Fitting a minibinder to a PBP superfamily domain-containing protein

This site on a PBP superfamily domain-containing protein from Pseudomonadota posed a mixed chemical problem. Prolines, small aliphatic residues and aromatic rings lay across loops and helices, interspersed with exposed backbone groups and charged side chains. A binder had to cover the greasy surface without leaving polar groups buried and unpaired. Every structure described here, and every gain, loss or neutral result, was a computational estimate rather than a measurement.

The target sequence: MRRSRWWCAGALVCALLLPAARAEDAVIAVVVHPAVDTGRLDAEMLAQIYKRRRLYWRDGARIQPVNLPPDHPLRRRFSVAILGQLPEALDEYWNAQYFHGVLPPHVLASEEAVARFVRATPQAIGYLGHCWLGEGLRVVLTLDAQGRIRPPQAPLPACP

The starting binder, 64 residues long: METLKNLTEEEKEKYIEEFYEFIEKNIKSPMEYYAAMLKLKKYLGISSDEADDLIIKYLIKKTQ

Co-folded model of the target and the binder:
């Protein structure tokens, strides 16, 4: 009969249960600088912004959209929910945009960097997990863990 | 690809500026842009965090 290990299972299991999967399950907040006049911003307008079909805010300032990397879990969730396709499936779209001189959104590697850029840049729009929200970011809509689009006032889960 | 050594902060900033000038003239897709950015980070010997810092500084300077 095998000796049961009382097993240090508690310690190892607890480490695995820490919120390491926060990015995959996070509520995504779409944020702008507080000074920007977005007007009514809905999912359709957001898609136009990220496909660079809408280039200017209502005051004429050039929109500065930022993305996370193509392999980032939030990038992939955002792309499916807002653009209807994974990032790699949009390559043909962007190849066509190249011939029209249209540049894709800038890429920053982390949510922290997205937050810093949007805080510092009046024309910026970005997205990040809602636990990165703080002073200097204005939420314009959210995406829940199921990819459903919610208004900026929607209740947000607690942050660990 | 060989990594540059002993770059000053100003030299790294200049490489970022030159990278974006190149991308603005030559980019074909976001996947190509991102692949080139990964090569630049390796060439400069910088982390993703340091690259983000340099990129943010550059982008803020470019916006009016």
């Amino acid at each position: 009969m095998r000796r049961s290990r009382w097993w240090c299972a508690g310690a190892l299991v607890c480490a695995l249960l820490l919120p390491a999967a926060r990015a995959e399950d996070a509520v995504i907040a779409v944020v702008v600088h507080p000074a920007v006049d977005t007007g009514r911003l809905d999912a359709e307008m957001l898609a136009q912004i990220y496909k660079r079909r809408r280039l200017y805010w209502r005051d004429g300032a050039r929109i500065q959209p930022v993305n996370l990397p193509p392999d980032h879990p939030l990038r992939r969730r955002f792309s499916v929910a807002i653009l209807g396709q994974l990032p790699e499936a949009l390559d043909e779209y962007w190849n066509a945009q190249y011939f029209h001189g249209v540049l894709p959104p800038h890429v920053l590697a982390s949510e922290e960097a997205v937050a810093r850029f949007v805080r510092a840049t009046p024309q910026a729009i970005g997205y990040l997990g809602h636990c990165w929200l703080g002073e200097g970011l204005r939420v314009v809509l959210t995406l829940d863990a199921q990819g459903r689009i919610r208004p900026p006032q929607a209740p947000l889960p607690a942050c660990p | 690809m060989e990594t540059l050594k002993n770059l000053t902060e100003e030299e790294k900033e200049k490489y970022i500026e030159e990278f974006y000038e190149f991308i603005e003239k030559n980019i074909k897709s976001p996947m190509e842009y991102y692949a080139a950015m990964l090569k630049l980070k390796k060439y400069l010997g910088i982390s993703s965090d340091e690259a983000d810092d340099l990129i943010i500084k550059y982008l803020i300077k470019k916006t009016q």

The binder's first two helices and their connecting loop lay against the target's proline-rich loops and the region around its Trp94, while the third helix covered the surface from target His106 to Ala120. Each step edited the baseline, meaning the best design so far. All edits were in the binder, and every residue mentioned with a number of 64 or higher belongs to the target.

The first step combined Ile23Pro, Asp53Asn and Leu59Lys. Ile23 in the first helix had grazed target Leu103. In the third helix, Asp53 had formed a salt bridge with Arg116, and Leu59 had rested against His106 and Phe117. The variant ranked far worse, and no reliable bound arrangement emerged. Proline can break a helix, asparagine lacks aspartate's charge, and lysine is costly to bury, so any of the three could have been responsible.

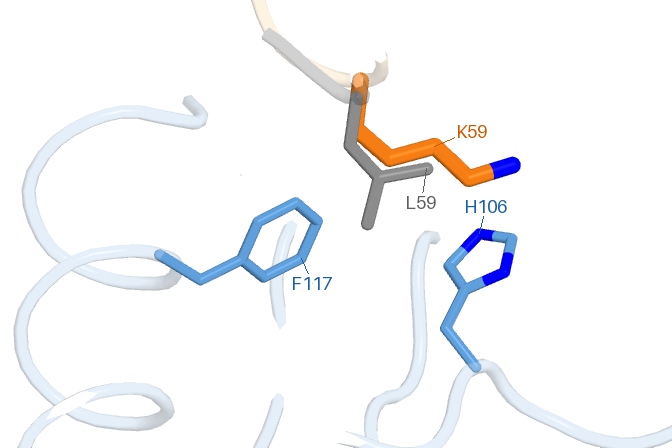
Leu59Lys beside target His106 and Phe117, with the old side chain gray, the new one orange and target residues blue. The close-ups each come from a single predicted structure, whose polar contacts are dashed; only those that persist from model to model count as bonds in the text.

Next came Glu24Tyr, Tyr34Lys and Asp52Glu. Glu24 had touched target Leu103, and Tyr34 in the second helix had covered Pro69, Pro70 and Val107. Asp52 in the third helix had nestled against Leu108, Ala109 and Ala113 while hydrogen bonding to the backbone of Ala109 and Ser110. The modelled interaction got much weaker. The binder shifted, with Tyr24 bonding to the target's Val107 backbone and Lys34 only brushing Asp71. Glu52 held Ser110 but lost the Ala109 bond. Removing the ring from the prolines and lengthening the acid probably both disturbed the fit.

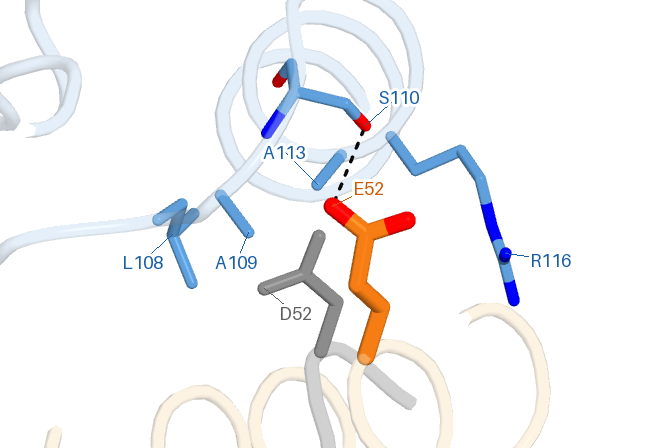
Asp52Glu with target Leu108, Ala109, Ser110 and Ala113.

Glu24Leu, Asp52Glu and Asp53Glu changed the neighbor of target Leu103 and lengthened the acids facing the Ala109 and Ser110 backbone and Arg116. This set underperformed badly in silico, leaving the binder without a convincing placement. Both third-helix charges were preserved, which suggested that reach mattered as well as charge, although the leucine may have contributed.

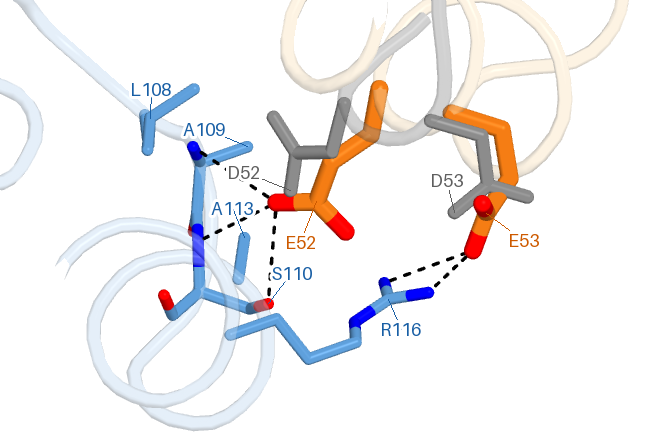
Asp52Glu and Asp53Glu near target Ala109, Ser110 and Arg116.

Lys28Phe replaced a loop residue lying against target Tyr98, and Asp52Asn turned the backbone-binding acid into an amide. Together they were predicted to impair binding severely, and the complex could not be modelled with confidence. Asparagine is about the size of aspartate, but it trades an acceptor oxygen for a donor group, plausibly a poor match for neighboring backbone NH groups.

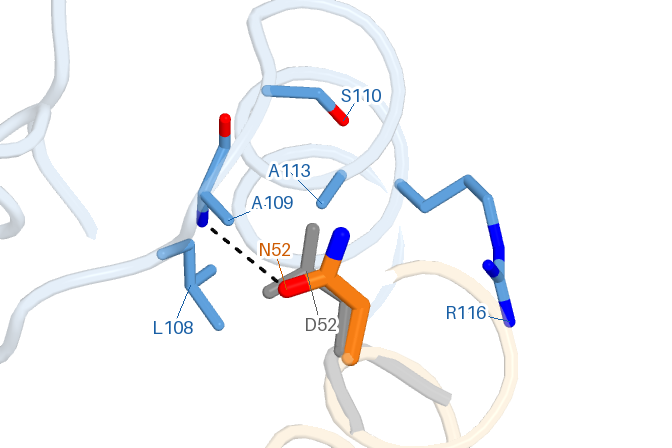
Asp52Asn beside target Ala109, Ser110 and Ala113.

Met37Val, tried alone, altered a second-helix residue that made only glancing contact with target Val107. The design ranked far below the baseline. Val37 had no consistent target contact, but so small a loss hardly explained the result. Valine's shorter, beta-branched side chain may have compromised the helix or its internal packing.

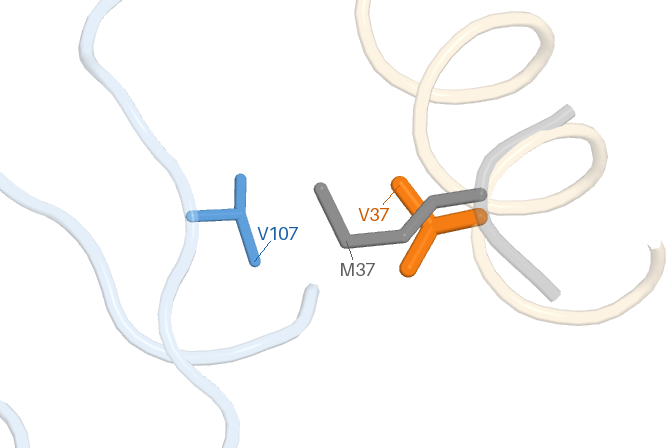
Met37Val and target Val107.

Asp52His and Asp53Leu exchanged the acids that met the target backbone and Arg116 for a ring and a hydrocarbon. The pair was predicted to be very harmful and gave no dependable docking geometry. Neither replacement offered a carboxylate, so the backbone bonds and the salt bridge were probably lost together.

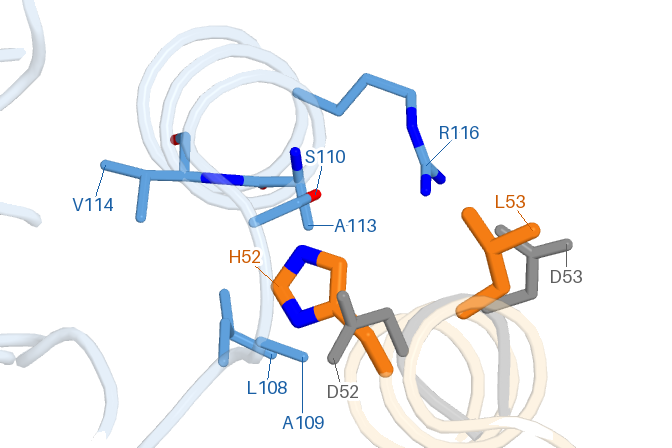
Asp52His and Asp53Leu, overlaid on the earlier design's pose, near target Ala109, Ser110 and Arg116.

Ile56Met and Leu59Met changed the nonpolar face of the third helix. Ile56 had sat among target Leu108, Ala113, Arg116 and Phe117, with Leu59 alongside on His106 and Phe117. The modelled interaction weakened sharply, and the binder's position became uncertain. Hydrophobicity alone was apparently insufficient, perhaps because flexible methionines filled this surface less neatly than branched side chains.

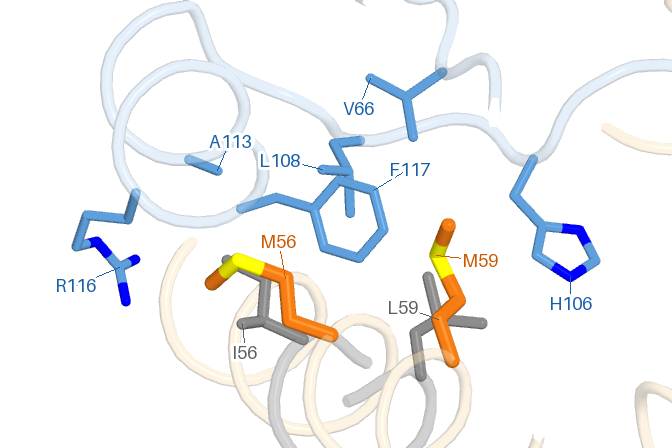
Ile56Met and Leu59Met among target His106, Leu108, Ala113 and Phe117.

Ile27Pro edited the loop after the first helix, where isoleucine had only skimmed target Tyr98 and Leu103. It ranked better and entered the baseline. Pro27 settled against both residues, and binder Tyr20 reached His106. In exchange, Lys28 left Tyr98, Ile60 loosened from Ala120, and Tyr33 lost its bond to the Val107 backbone. Proline likely held the loop in a shape suited to this patch.

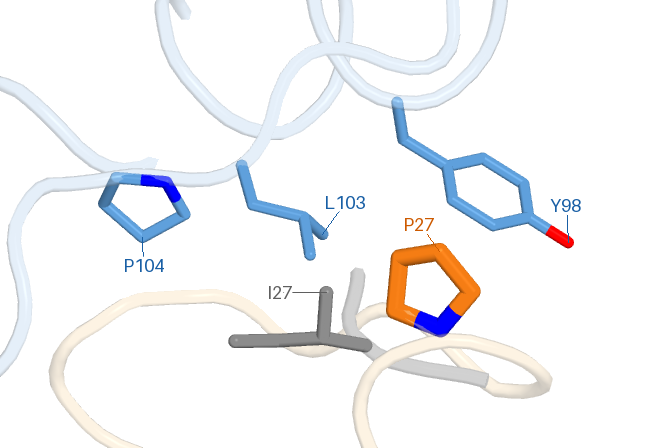
Ile27Pro with target Tyr98, Leu103 and Pro104.

On that baseline, Lys28Met was paired with Asp52Asn. Lys28 now had no regular partner, whereas Asp52 still held the backbone of target Ala109 and Ser110. Predicted binding suffered greatly. The backbone of Met28 bonded to Tyr98, and Asn52 kept the Ala109 bond, but it left Leu108 and engaged the Ser110 side chain in place of its backbone. This again pointed toward a need for the carboxylate, without isolating it.

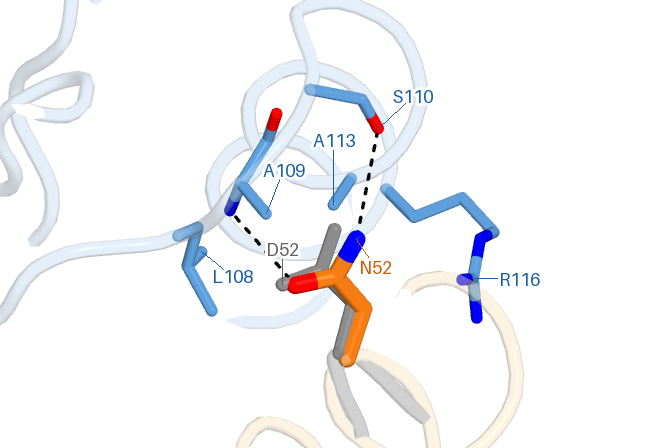
Asp52Asn facing target Leu108, Ala109 and Ser110.

The following step brought together Tyr20Phe, Asp53Glu and Ile56Glu. Tyr20 had touched target His106, Asp53 had paired with Arg116, and Ile56 had filled the space between Leu108 and Phe117. The result ranked much worse, with no trustworthy complex to inspect. Burying a charge in the isoleucine's largely nonpolar seat seemed the likeliest cause.

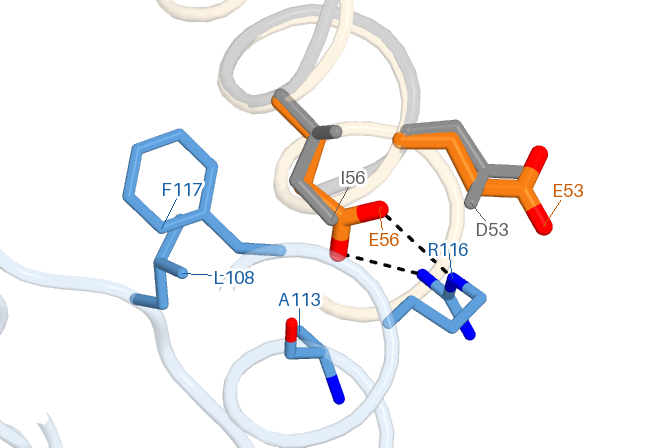
Ile56Glu and Asp53Glu near target Leu108, Ala113, Arg116 and Phe117.

Ile23Val shortened a residue at the fringe of target Leu103, while Thr63Met lengthened one that met Gln64 near the binder's C terminus. This design outperformed the baseline in silico, and both edits were kept. Met63 reached Phe117 and Thr121 as well as Gln64, whereas Val23 made no lasting contact. Binder Tyr33 gained Pro104, although Tyr20 left His106 and Pro27 left Leu103. Methionine's wider coverage was a plausible explanation, but the valine's share could not be separated.

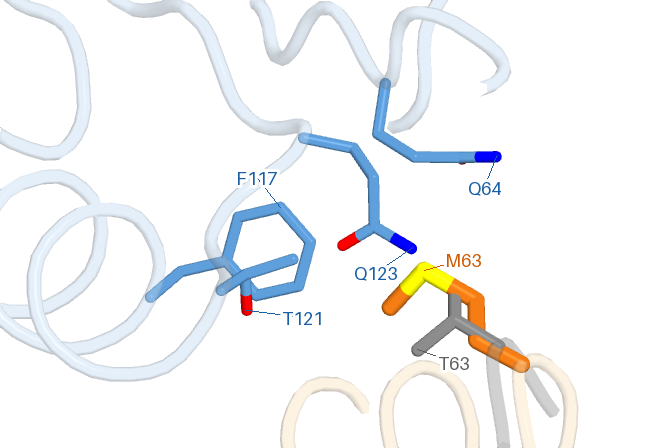
Thr63Met with target Gln64, Phe117, Thr121 and Gln123.

Glu24Ser and Leu59Val then trimmed the side chains lying on target Leu103 and on His106 and Phe117, respectively. The modelled interaction got weaker. Ser24 scarcely reached Leu103, and while Val59 kept both partners, nearby Met63 lost Phe117. The smaller residues probably left the interface less snug.

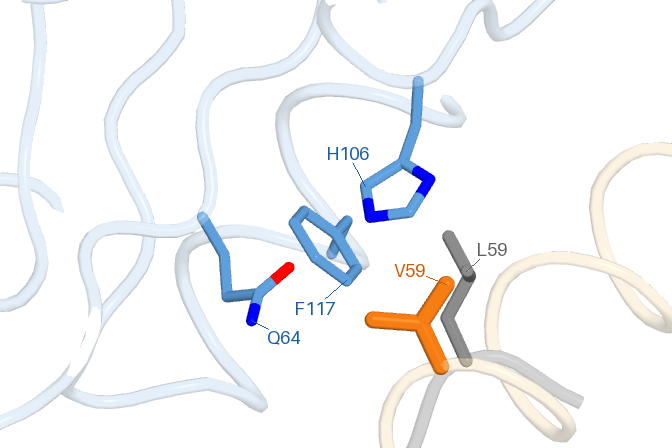
Leu59Val near target Gln64, His106 and Phe117.

Pro30Tyr came with Asp52Met. Pro30, at the start of the second helix, had fitted against target Asp91, Trp94 and Pro104, and Asp52 had supplied the bonds to Ala109 and Ser110. The combination ranked far worse and yielded no credible binding mode. Methionine could not reproduce those bonds, and tyrosine may have been too bulky for the proline's place.

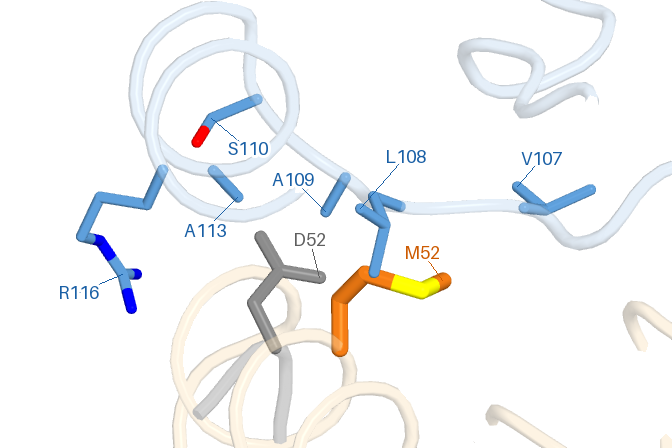
Asp52Met, superimposed on the earlier design's pose, beside target Leu108, Ala109 and Ser110.

Met31Gln put an amide where a second-helix methionine had lain across target Pro70, Glu88 and Asp91. It was predicted to be harmful. Gln31 hydrogen bonded to Asp91 but gave up the packing, while binder Ser29 lost its own bond to Asp91 and the Lys28 backbone lost one to Tyr98. Despite some packing gains elsewhere, the new bond apparently did not repay these losses.

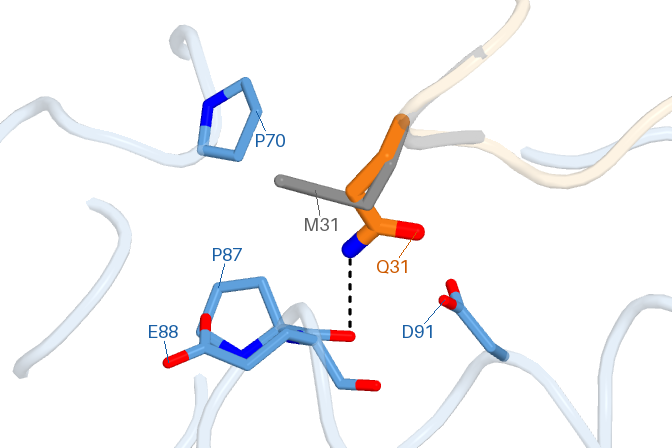
Met31Gln among target Pro70, Pro87, Glu88 and Asp91.

Ile60His changed a third-helix residue in loose contact with target Phe117, Ala120 and Thr121. The ranking stayed about the same, so the baseline was retained. His60 formed a hydrogen bond to Thr121, while Ile56 lost contact with Ala113 and Arg116. The gains and losses may simply have cancelled.

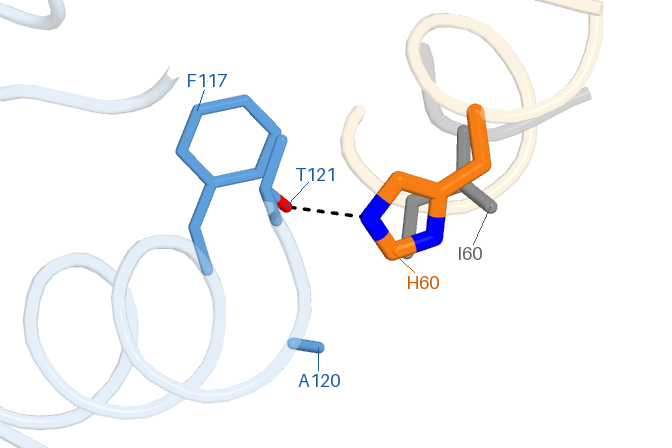
Ile60His beside target Phe117, Ala120 and Thr121.

Asp52Gln, Asp53Tyr and Ile56Tyr enlarged the residues that met the target's Ala109 and Ser110 backbone, Arg116, and the patch around Ala113. They were predicted to impair binding heavily, and no well-defined complex resulted. Crowding and the loss of both negative charges were reasonable suspects.

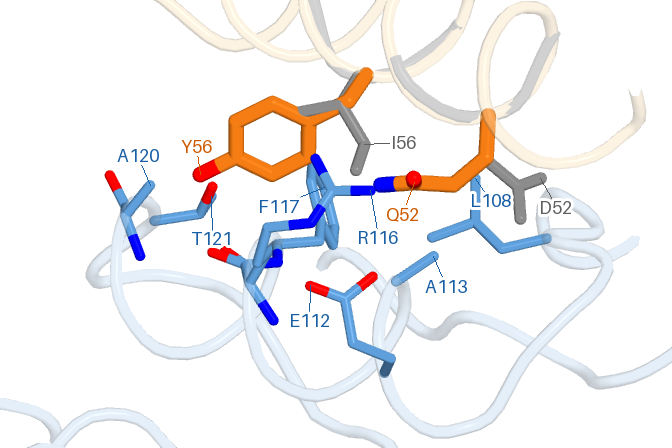
Ile56Tyr and Asp52Gln, placed on the earlier design's pose, near target Leu108, Ala113, Arg116 and Phe117.

Another step joined Ser29Asn, Leu38Met and Ala51Leu. Ser29 in the loop had touched and hydrogen bonded to target Asp91, while Leu38 and Ala51, in the second and third helices, had no steady target partners. The modelled interaction got stronger, and all three were carried forward. Asn29 lay against Trp94 and bonded to Asn95. Val23 gained Leu103, and Tyr34 and Met37 closed onto Val107, though Met31 lost Glu88 and Asp91 and Lys28 lost its bond to Tyr98. The asparagine may have seated the loop better, but Met38 and Leu51, still off the interface, could have helped through the binder's fold.

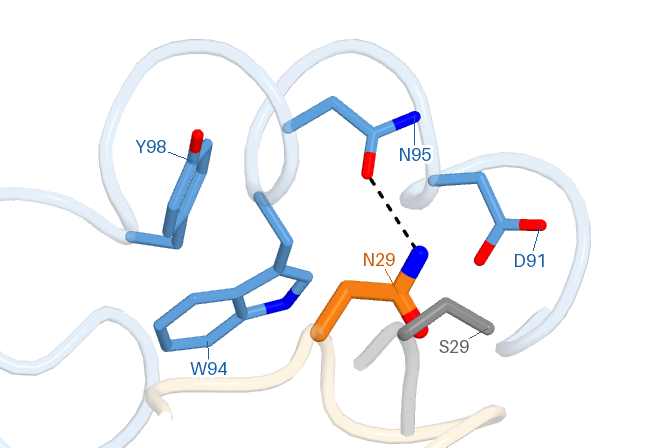
Ser29Asn with target Asp91, Trp94, Asn95 and Tyr98.

Ile60Thr placed a smaller, polar residue where isoleucine now brushed target Ala120 and Thr121. The edit was predicted to be harmless but offered no clear gain and was not kept. Thr60 lightly touched those residues and Phe117, while Met37 lost Val107 and Met63 lost Thr121. As with histidine, the tolerance suggested a peripheral position.

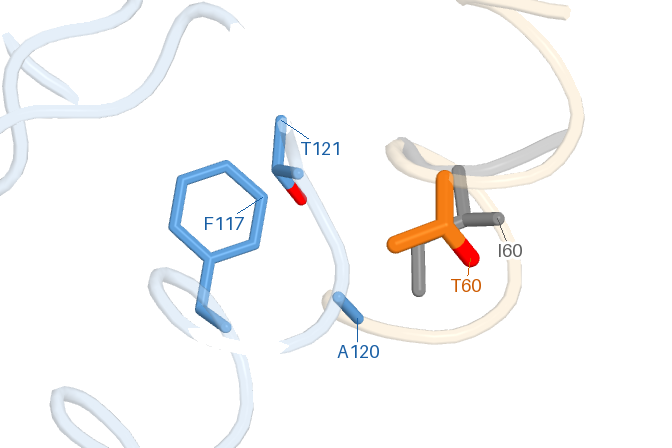
Ile60Thr near target Phe117, Ala120 and Thr121.

Met31Lys, Tyr34Met and Asp52Val replaced the methionine on target Pro70, the ring over Pro69, Pro70 and Val107, and the acid at Ala109 and Ser110. The variant underperformed by a wide margin in silico and could not be placed reliably. It probably lost both its cover over the prolines and its backbone bonds.

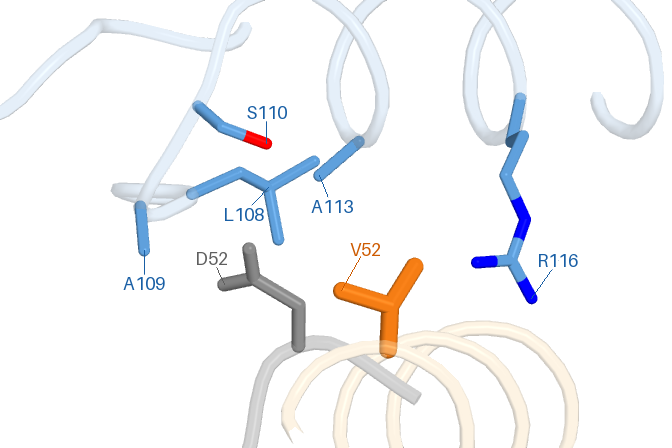
Asp52Val with target Leu108, Ala109, Ser110 and Ala113.

The best design overall carried Ile23Val, Ile27Pro, Ser29Asn, Leu38Met, Ala51Leu and Thr63Met. It ranked far better than the start, and its interface was predicted with confidence.

Its sequence: METLKNLTEEEKEKYIEEFYEFVEKNPKNPMEYYAAMMKLKKYLGISSDELDDLIIKYLIKKMQ

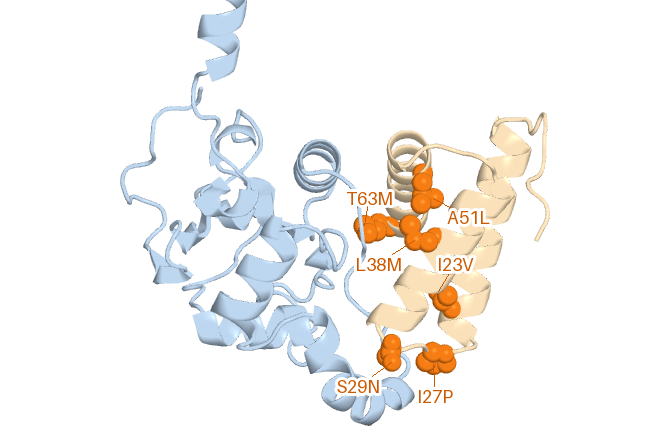
The whole final complex, with the target pale blue, the binder pale orange and side chains that differ from the start shown as orange spheres.

Against this target, the predictions favored a third helix with short acids next to branched hydrophobic residues. Binder Asp52 met the backbone of target Ala109 and Ser110, Asp53 paired with Arg116, and Ile55, Ile56 and Leu59 covered the surface around Leu108 and Phe117, with a long Met63 extending that cover. At the other patch, they favored compact prolines at binder positions 27 and 30, an amide at 29 near target Trp94 and Asn95, methionine at 31 on Pro70, and Tyr34 and Met37 around Val107. Binder Val23, Glu24 and Tyr33 completed the contact with target Leu103 and Pro104.

The predictions argued against replacing Asp52, Asp53 or Ile56, since every variant that did so ranked far worse, although each also carried other edits. They likewise disfavored glutamine at 31, valine at 37, and the combinations that replaced Tyr34 or Leu59 or put proline inside the first helix. Position 60 accepted both polar replacements tried, making it the clearest place for variation at little predicted cost.